Changing a nanobody against a BlaI/MecI/CopY family regulator

The starting design is a nanobody (VHH) modelled with all three of its CDR loops against a BlaI/MecI/CopY family transcriptional regulator from Bacillota. All structures and outcomes here are computed, and would need experiments to confirm them.

Target sequence: MEYKLGEIEMKFADLIWENEPITSGELAKRCEKALCWKKSTTYTILRRVCDRGLFRNDSGIVTSCVSKMEFLTKRSEQFVEDTFEGSLPRFLTAFTAGKRLSEREVAALKKIIEANSR

Starting design: DVQLVESGGGLVQPGGSLRLSCAASGFTSSINIMGWFRQAPGKEREFIGAIIVYNGRTYYEVSEKGRFTISRDNSKNTLYLQMNSLRPEDTAVYYCAARLSGNSGSDYDYWGQGTLVTVSS

Modelled complex:
Amino acid sequence: MEYKLGEIEMKFADLIWENEPITSGELAKRCEKALCWKKSTTYTILRRVCDRGLFRNDSGIVTSCVSKMEFLTKRSEQFVEDTFEGSLPRFLTAFTAGKRLSEREVAALKKIIEANSR
Amino acid sequence: DVQLVESGGGLVQPGGSLRLSCAASGFTSSINIMGWFRQAPGKEREFIGAIIVYNGRTYYEVSEKGRFTISRDNSKNTLYLQMNSLRPEDTAVYYCAARLSGNSGSDYDYWGQGTLVTVSS
């Protein structure tokens, strides 16, 4: 499963995550109001994200297969895998190459690393 | 591995109420949805309703509106089914089920063994 959504698809996904379980008809109403989408656009995009395994439509009841937090976590992991060969140190090296971290940021990162070591 | 154990079934008179519990244990952090199903003798298993774990919202099969309430105690990983105004046709084995995050398929990943509810005079 690929954990990637375009900008418009992300706004659509947020409507589901914020309101699920939601009927596909009610979702279309919210998309019309929030995104100015026709019903046909909503159903096309819904089918697409369901085919990708991110959401499912059970007889008109729409739910997520992954929470937003899980989606963002997996997307971050996939980015590090795809761009930095799965190396968190390589990612951090690149992220910090021209940037100084504050003492506060360093302390927070140390706590995170220590809490997740093992 | 998730284990689901239902309890609270039994004999109840028509018009009565009963609260079923489903205790979840094991790797429960991956559970996205928990649901209740039932199967009456000679019938196919039918969906009652479900709860989305991270936001607490519920949805119900239309035919069960108003009599059944699903809730969950996050601190104990326990799912409940409150059944009111019970009728003889509610007699069935009641099952708890869990759907894991990332499951894009149609079925729930884990099922309990069931608890029998009998509604009889």

Numbering runs sequentially along each chain, and residues belong to the binder unless marked as the target's. In CDR1, Asn32 hydrogen-bonds to the backbone of target Ser64 and Cys65. CDR2 covers target Trp17 through Pro21 and reaches target Ile61 and Thr63. CDR3 lies along target Arg56, Cys65 and Glu70, with its Arg99 forming a salt bridge to target Asp58. Each trial changes the best design so far, called the incumbent.

1. Problem: What do I52L, Y54F and Y59N do in CDR2? Solution: Predicted affinity decreases sharply. In the incumbent, Ile52 and Tyr59 both rest against target Pro21, and Tyr54 hydrogen-bonds to target Trp17 and Glu20. The variant cannot be placed reliably, but losing the hydroxyl at 54 and the ring at 59 may undermine this patch.

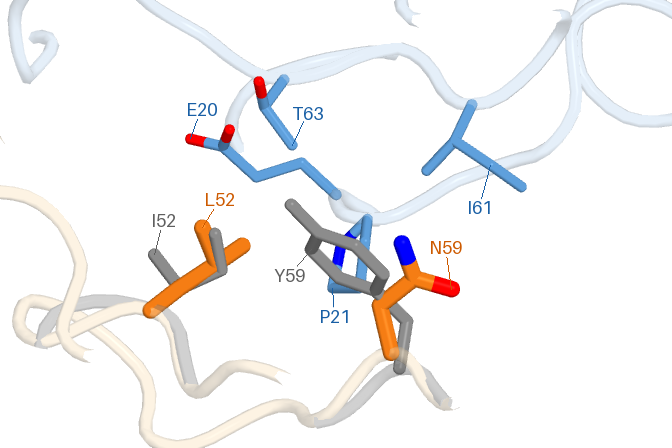
Y59N and I52L on the incumbent's pose near target Glu20, Pro21 and Thr63, with old side chains gray, new ones orange and target residues blue. In every panel, a dashed line is a polar contact in that particular model; a bond that most other predictions lack is treated as absent in the text.

2. Problem: How do I52Y, G102Y and S104Y fare? Solution: They score far below the incumbent. Gly102 pairs backbone to backbone with target Cys65, while Ser104 sits against target Gly53. The variant's position is uncertain; three added rings may crowd places that smaller residues filled.

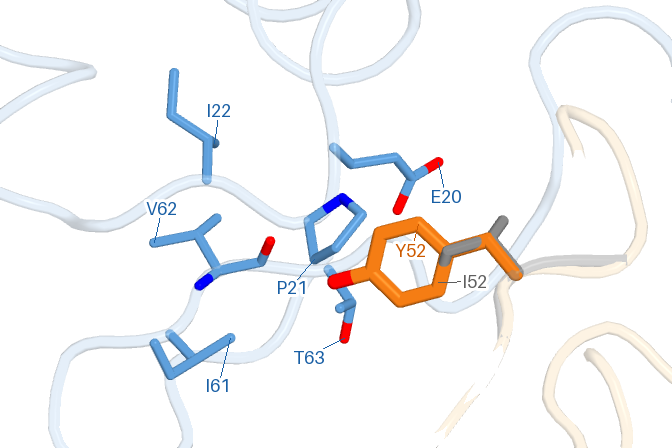
I52Y on the incumbent's pose, beside target Glu20, Pro21 and Thr63.

3. Problem: What follows from Y54S, N103S and G105P? Solution: Together they are predicted to destabilize the complex severely. They remove the ring lying on target Glu20 and Ser67, shorten the peripheral Asn103, and stiffen the backbone where Gly105 bonds to target Arg56. Without a dependable structure, the cause stays open.

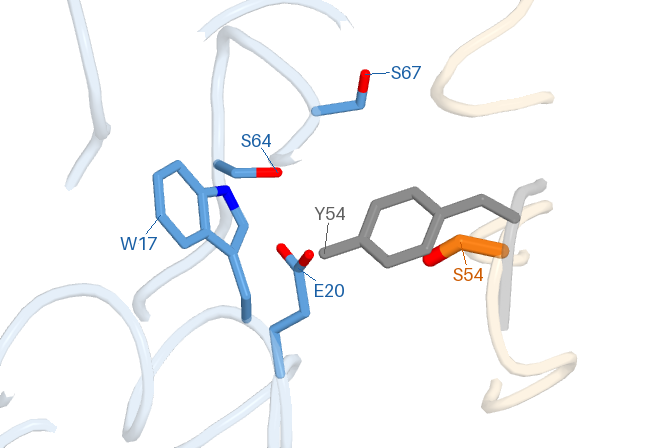
Y54S with target Trp17, Glu20 and Ser67.

4. Problem: What is the effect of N32H, Y54S and S106T? Solution: The variant comes out far ahead in the prediction and becomes the incumbent. His32 hydrogen-bonds to both the backbone and side chain of target Ser64 and lies against target Cys65, Val66 and Ser67. Thr106 loses the backbone bond to target Arg56, but Ser104 gains one. Ser54 makes no lasting contact, and Arg99 loses its links to target Asp58 and Thr63. The histidine's broader contact plausibly outweighs these losses, though no change is isolated.

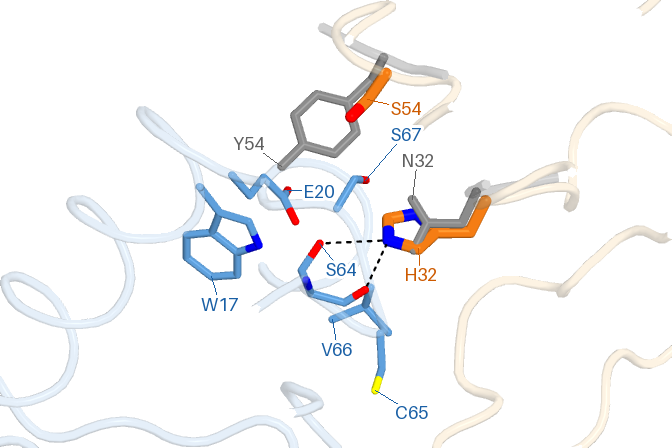
N32H and Y54S with target Trp17, Glu20 and Ser64 through Ser67.

5. Problem: How do H32Y, S101T and N103E compare? Solution: They are predicted to impair binding greatly. The changes replace the imidazole bonded to target Ser64 and alter two residues that only graze the target. No trustworthy arrangement emerges to show which matters.

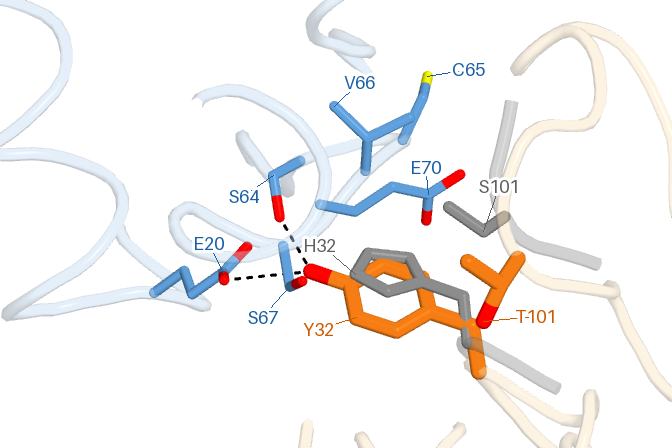
H32Y and S101T near target Ser64 through Ser67 and Glu70.

6. Problem: What happens with R57Y, S101M and G105Y? Solution: Predicted affinity decreases steeply. Arg57 hydrogen-bonds to the backbone of target Glu18, Asn19 and Glu20, a job suited to arginine's several donors. Tyrosine probably cannot reproduce that network, although the variant's own contacts are unresolved.

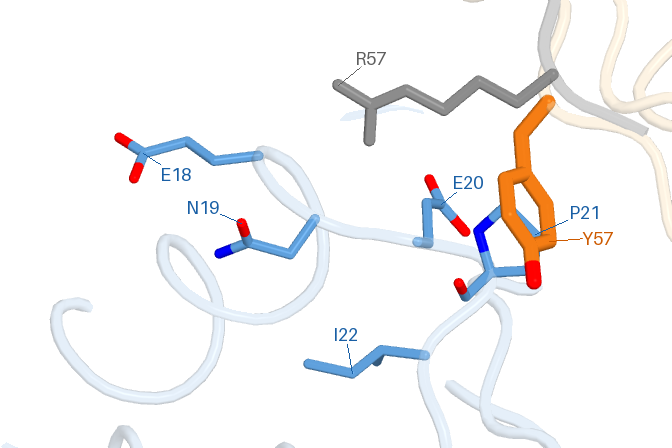
R57Y on the incumbent's pose, beside target Glu18 through Ile22.

7. Problem: What do G102P, G105P and T106E do in CDR3? Solution: The design comes out far behind in the prediction. Pro102 touches target Val66 and Glu70 but loses the backbone bond to target Cys65, perhaps because proline is rigid and has no amide hydrogen. Pro105 keeps its bond to target Arg56, and Ser101 gains one to target Ser67. However, Ser104 lets go of target Gly53 and Arg56, and His32 of target Val66.

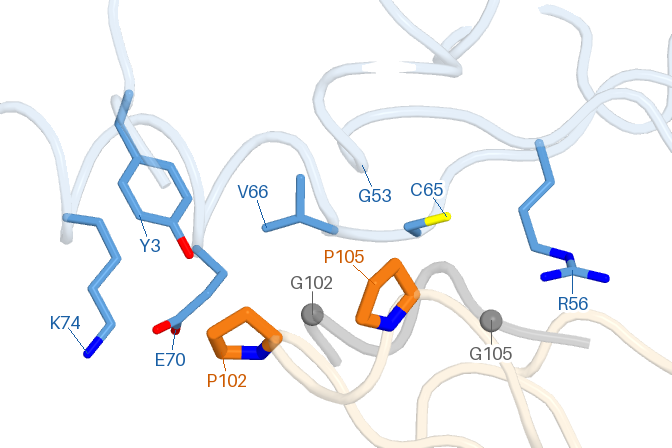
G102P and G105P with target Arg56, Cys65, Val66 and Glu70.

8. Problem: Where do I52H, N55D and T106Q leave the design? Solution: It scores far below the incumbent. Ile52 covers target Glu20 and Pro21, and Asn55 bonds to that glutamate's backbone. The variant has no reliable placement, but a polar ring may suit this packing poorly, and aspartate may repel the glutamate.

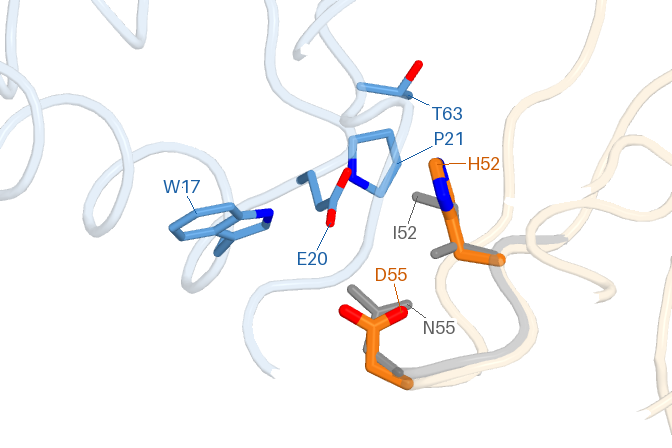
I52H and N55D on the incumbent's pose, near target Glu20 and Pro21.

9. Problem: What comes of H32L, S101M and N103I? Solution: They are predicted to destabilize the complex greatly. All three exchange polar side chains for nonpolar ones, and leucine's side chain cannot hydrogen-bond to target Ser64. That loss is a possible cause, with no credible structure to confirm it.

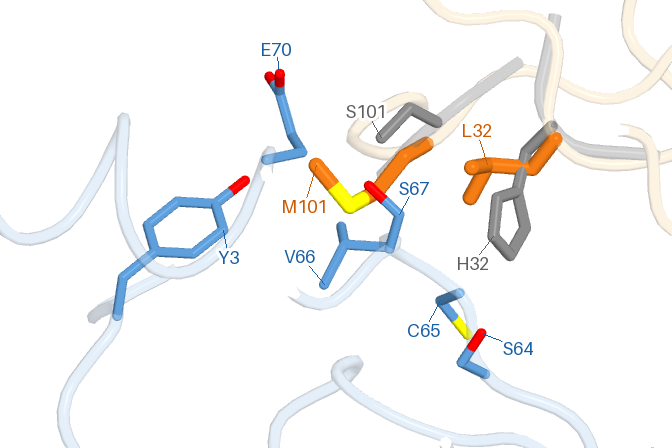
H32L and S101M on the incumbent's pose, near target Ser64, Cys65 and Glu70.

10. Problem: How does the design respond to R57Y, N103I and G105W? Solution: Predicted affinity decreases by a wide margin. As in trial 6, the arginine spanning target Glu18 through Glu20 goes, a large ring arrives beside target Arg56, and the docking becomes uncertain. Because these features recur together, either could be responsible.

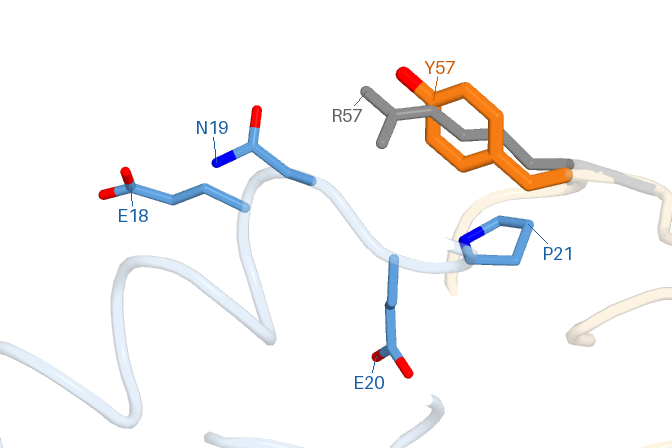
R57Y on the incumbent's pose, with target Glu18 through Pro21.

11. Problem: What do T58F, Y59W and S104W bring? Solution: They are predicted to impair binding severely. Phe58 only brushes target Pro21, as threonine did. Trp59 adds contact with target Ile61, and Trp104 reaches target Met1 but gives up the backbone bond to target Arg56. These contacts do not readily explain so large a setback.

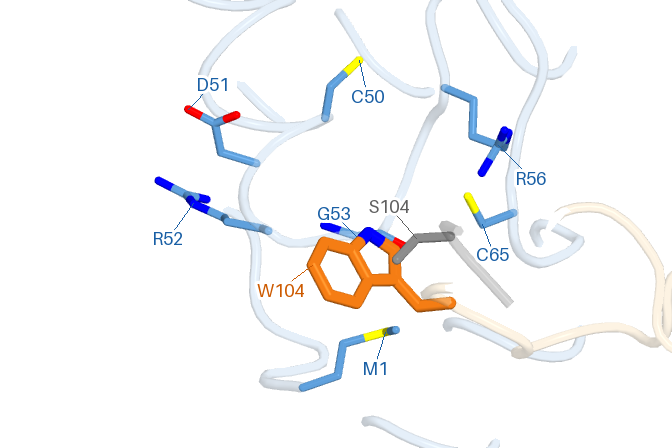
S104W with target Met1, Gly53 and Arg56.

12. Problem: How do H32F, N55H and S104R perform? Solution: The variant falls far behind in the prediction. Phenylalanine keeps a ring but lacks polar atoms for target Ser64, while Arg104 would put positive charge near target Arg56. Asn55's bond to target Glu20 is also at risk. These are inferences, since the model finds no convincing fit.

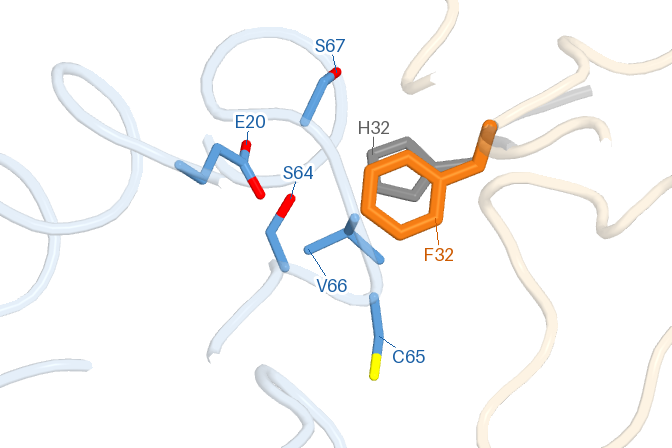
H32F on the incumbent's pose, beside target Ser64 through Ser67.

13. Problem: What happens with I33T, S54Y and G105A? Solution: Predicted affinity increases, and this variant becomes the incumbent. The restored Tyr54 hydrogen-bonds to target Glu20 and the backbone of target Trp17, and rests against target Glu20 and Ser67, while His32 leaves that serine. Ala105 keeps the backbone bond to target Arg56. Thr33 has no stable contact, where isoleucine had only faint ones. The tyrosine is the likeliest contributor, but it is not tested alone.

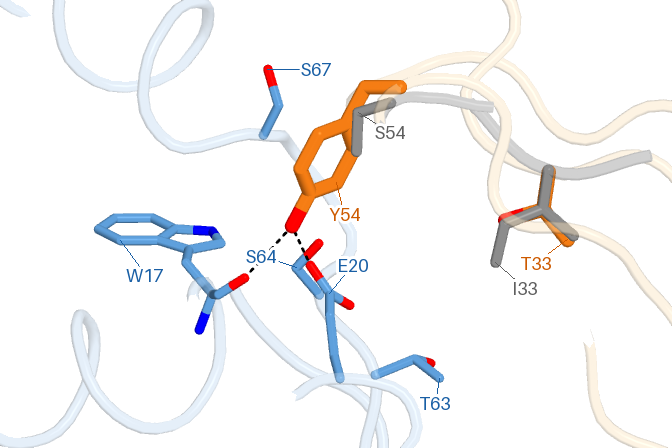
S54Y and I33T with target Trp17, Glu20, Thr63 and Ser67.

14. Problem: What follows from Y54R, R57T and Y59H? Solution: The result scores far below the incumbent. The replaced residues hydrogen-bond along target Trp17 through Glu20 and cover target Pro21, Ile61 and Thr63. No new contacts can be assigned, but threonine is probably too short to take over from Arg57.

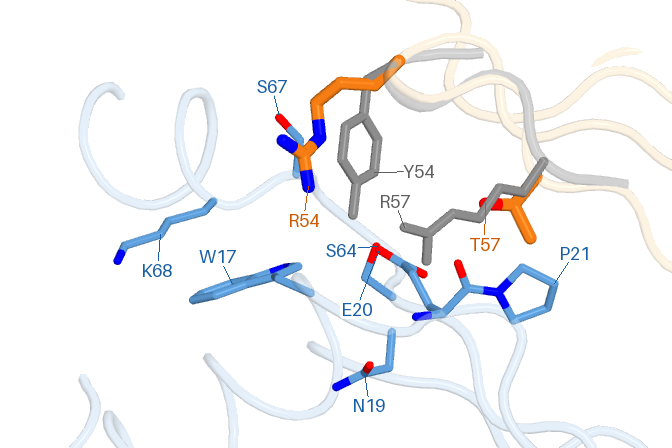
Y54R and R57T on the incumbent's pose, near target Trp17, Asn19 and Glu20.

15. Problem: What is the effect of R99D, G102L and T106D? Solution: They are predicted to destabilize the complex strongly. Arg99 lies against target Arg56 despite their like charges, so aspartate might seem a natural partner. It may sacrifice that packing, however, and leucine may disturb Gly102's backbone pairing with target Cys65. The modelled complex is too uncertain to decide.

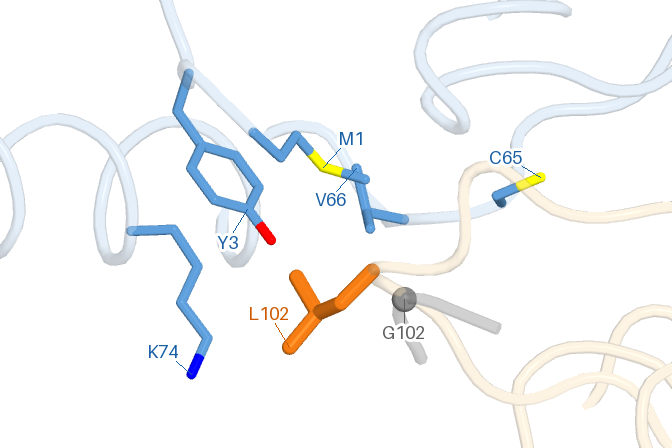
G102L with target Tyr3, Cys65 and Val66.

16. Problem: How do H32N, Y54F and S104R fare? Solution: Predicted affinity decreases greatly. The changes remove the ring lying on target Cys65 and Val66, delete the hydroxyl available to target Trp17 and Glu20, and add positive charge near target Arg56. Any could contribute, as the variant settles into no clear position.

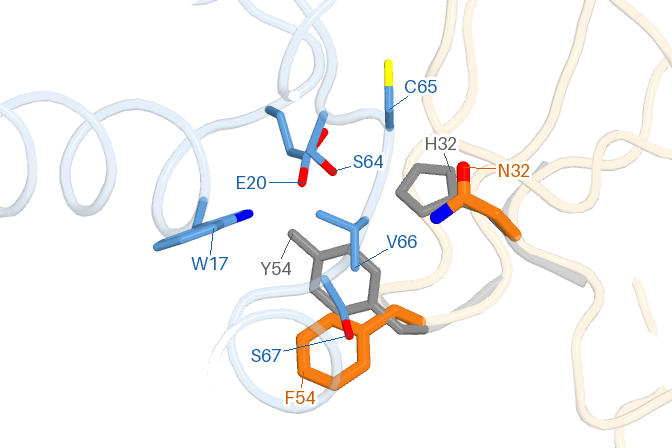
Y54F and H32N on the incumbent's pose, near target Trp17, Glu20 and Ser64.

17. Problem: What comes of H32Y, S104N and A105D? Solution: The variant comes out behind in the prediction. Tyr32 makes extensive contact along target Ser64 through Ser67, including hydrogen bonds, though Tyr54 loses touch with target Ser67. Asn104 and Asp105 both lose their backbone bonds to target Arg56, which may cost more than Tyr32 supplies.

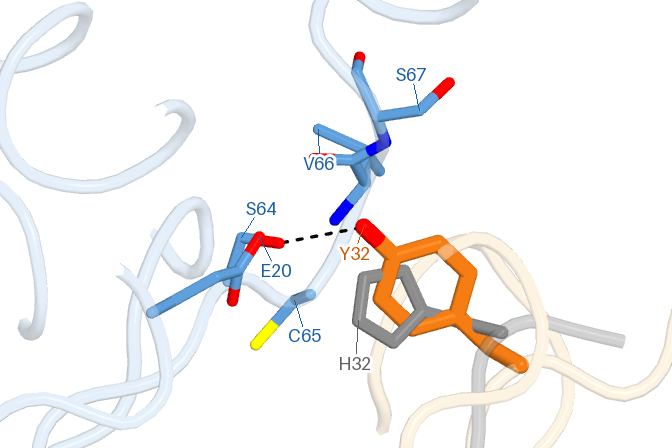
H32Y with target Glu20 and Ser64 through Ser67.

The best design overall is that of trial 13. It carries N32H, I33T, G105A and S106T, has a confidently predicted interface and scores far above the start.

Final design: DVQLVESGGGLVQPGGSLRLSCAASGFTSSIHTMGWFRQAPGKEREFIGAIIVYNGRTYYEVSEKGRFTISRDNSKNTLYLQMNSLRPEDTAVYYCAARLSGNSATDYDYWGQGTLVTVSS

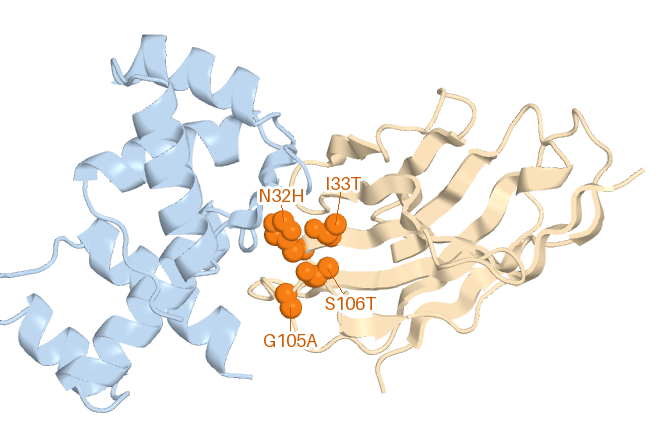
The whole final complex, with the target pale blue, the binder pale orange and side chains that differ from the start as orange spheres.

The predictions favor a hydrogen-bonding ring at position 32, histidine in the best design, against target Ser64 through Val66. In CDR2 they favor Tyr54, Asn55 and Arg57 as hydrogen-bond partners for target Trp17 through Glu20, with nonpolar Ile52 and aromatic Tyr59 covering target Pro21 and Thr63. In CDR3 they favor Ser101 beside target Glu70 and small residues at 102, 104 and 105, whose backbones engage target Cys65 and Arg56.

They disfavor combinations that put bulky residues or proline in that CDR3 stretch, replace Arg57, or make position 32 purely nonpolar. Acidic residues placed near target Arg56 also appear only in variants that score lower. Since every trial combines changes, these preferences for single positions remain inferences.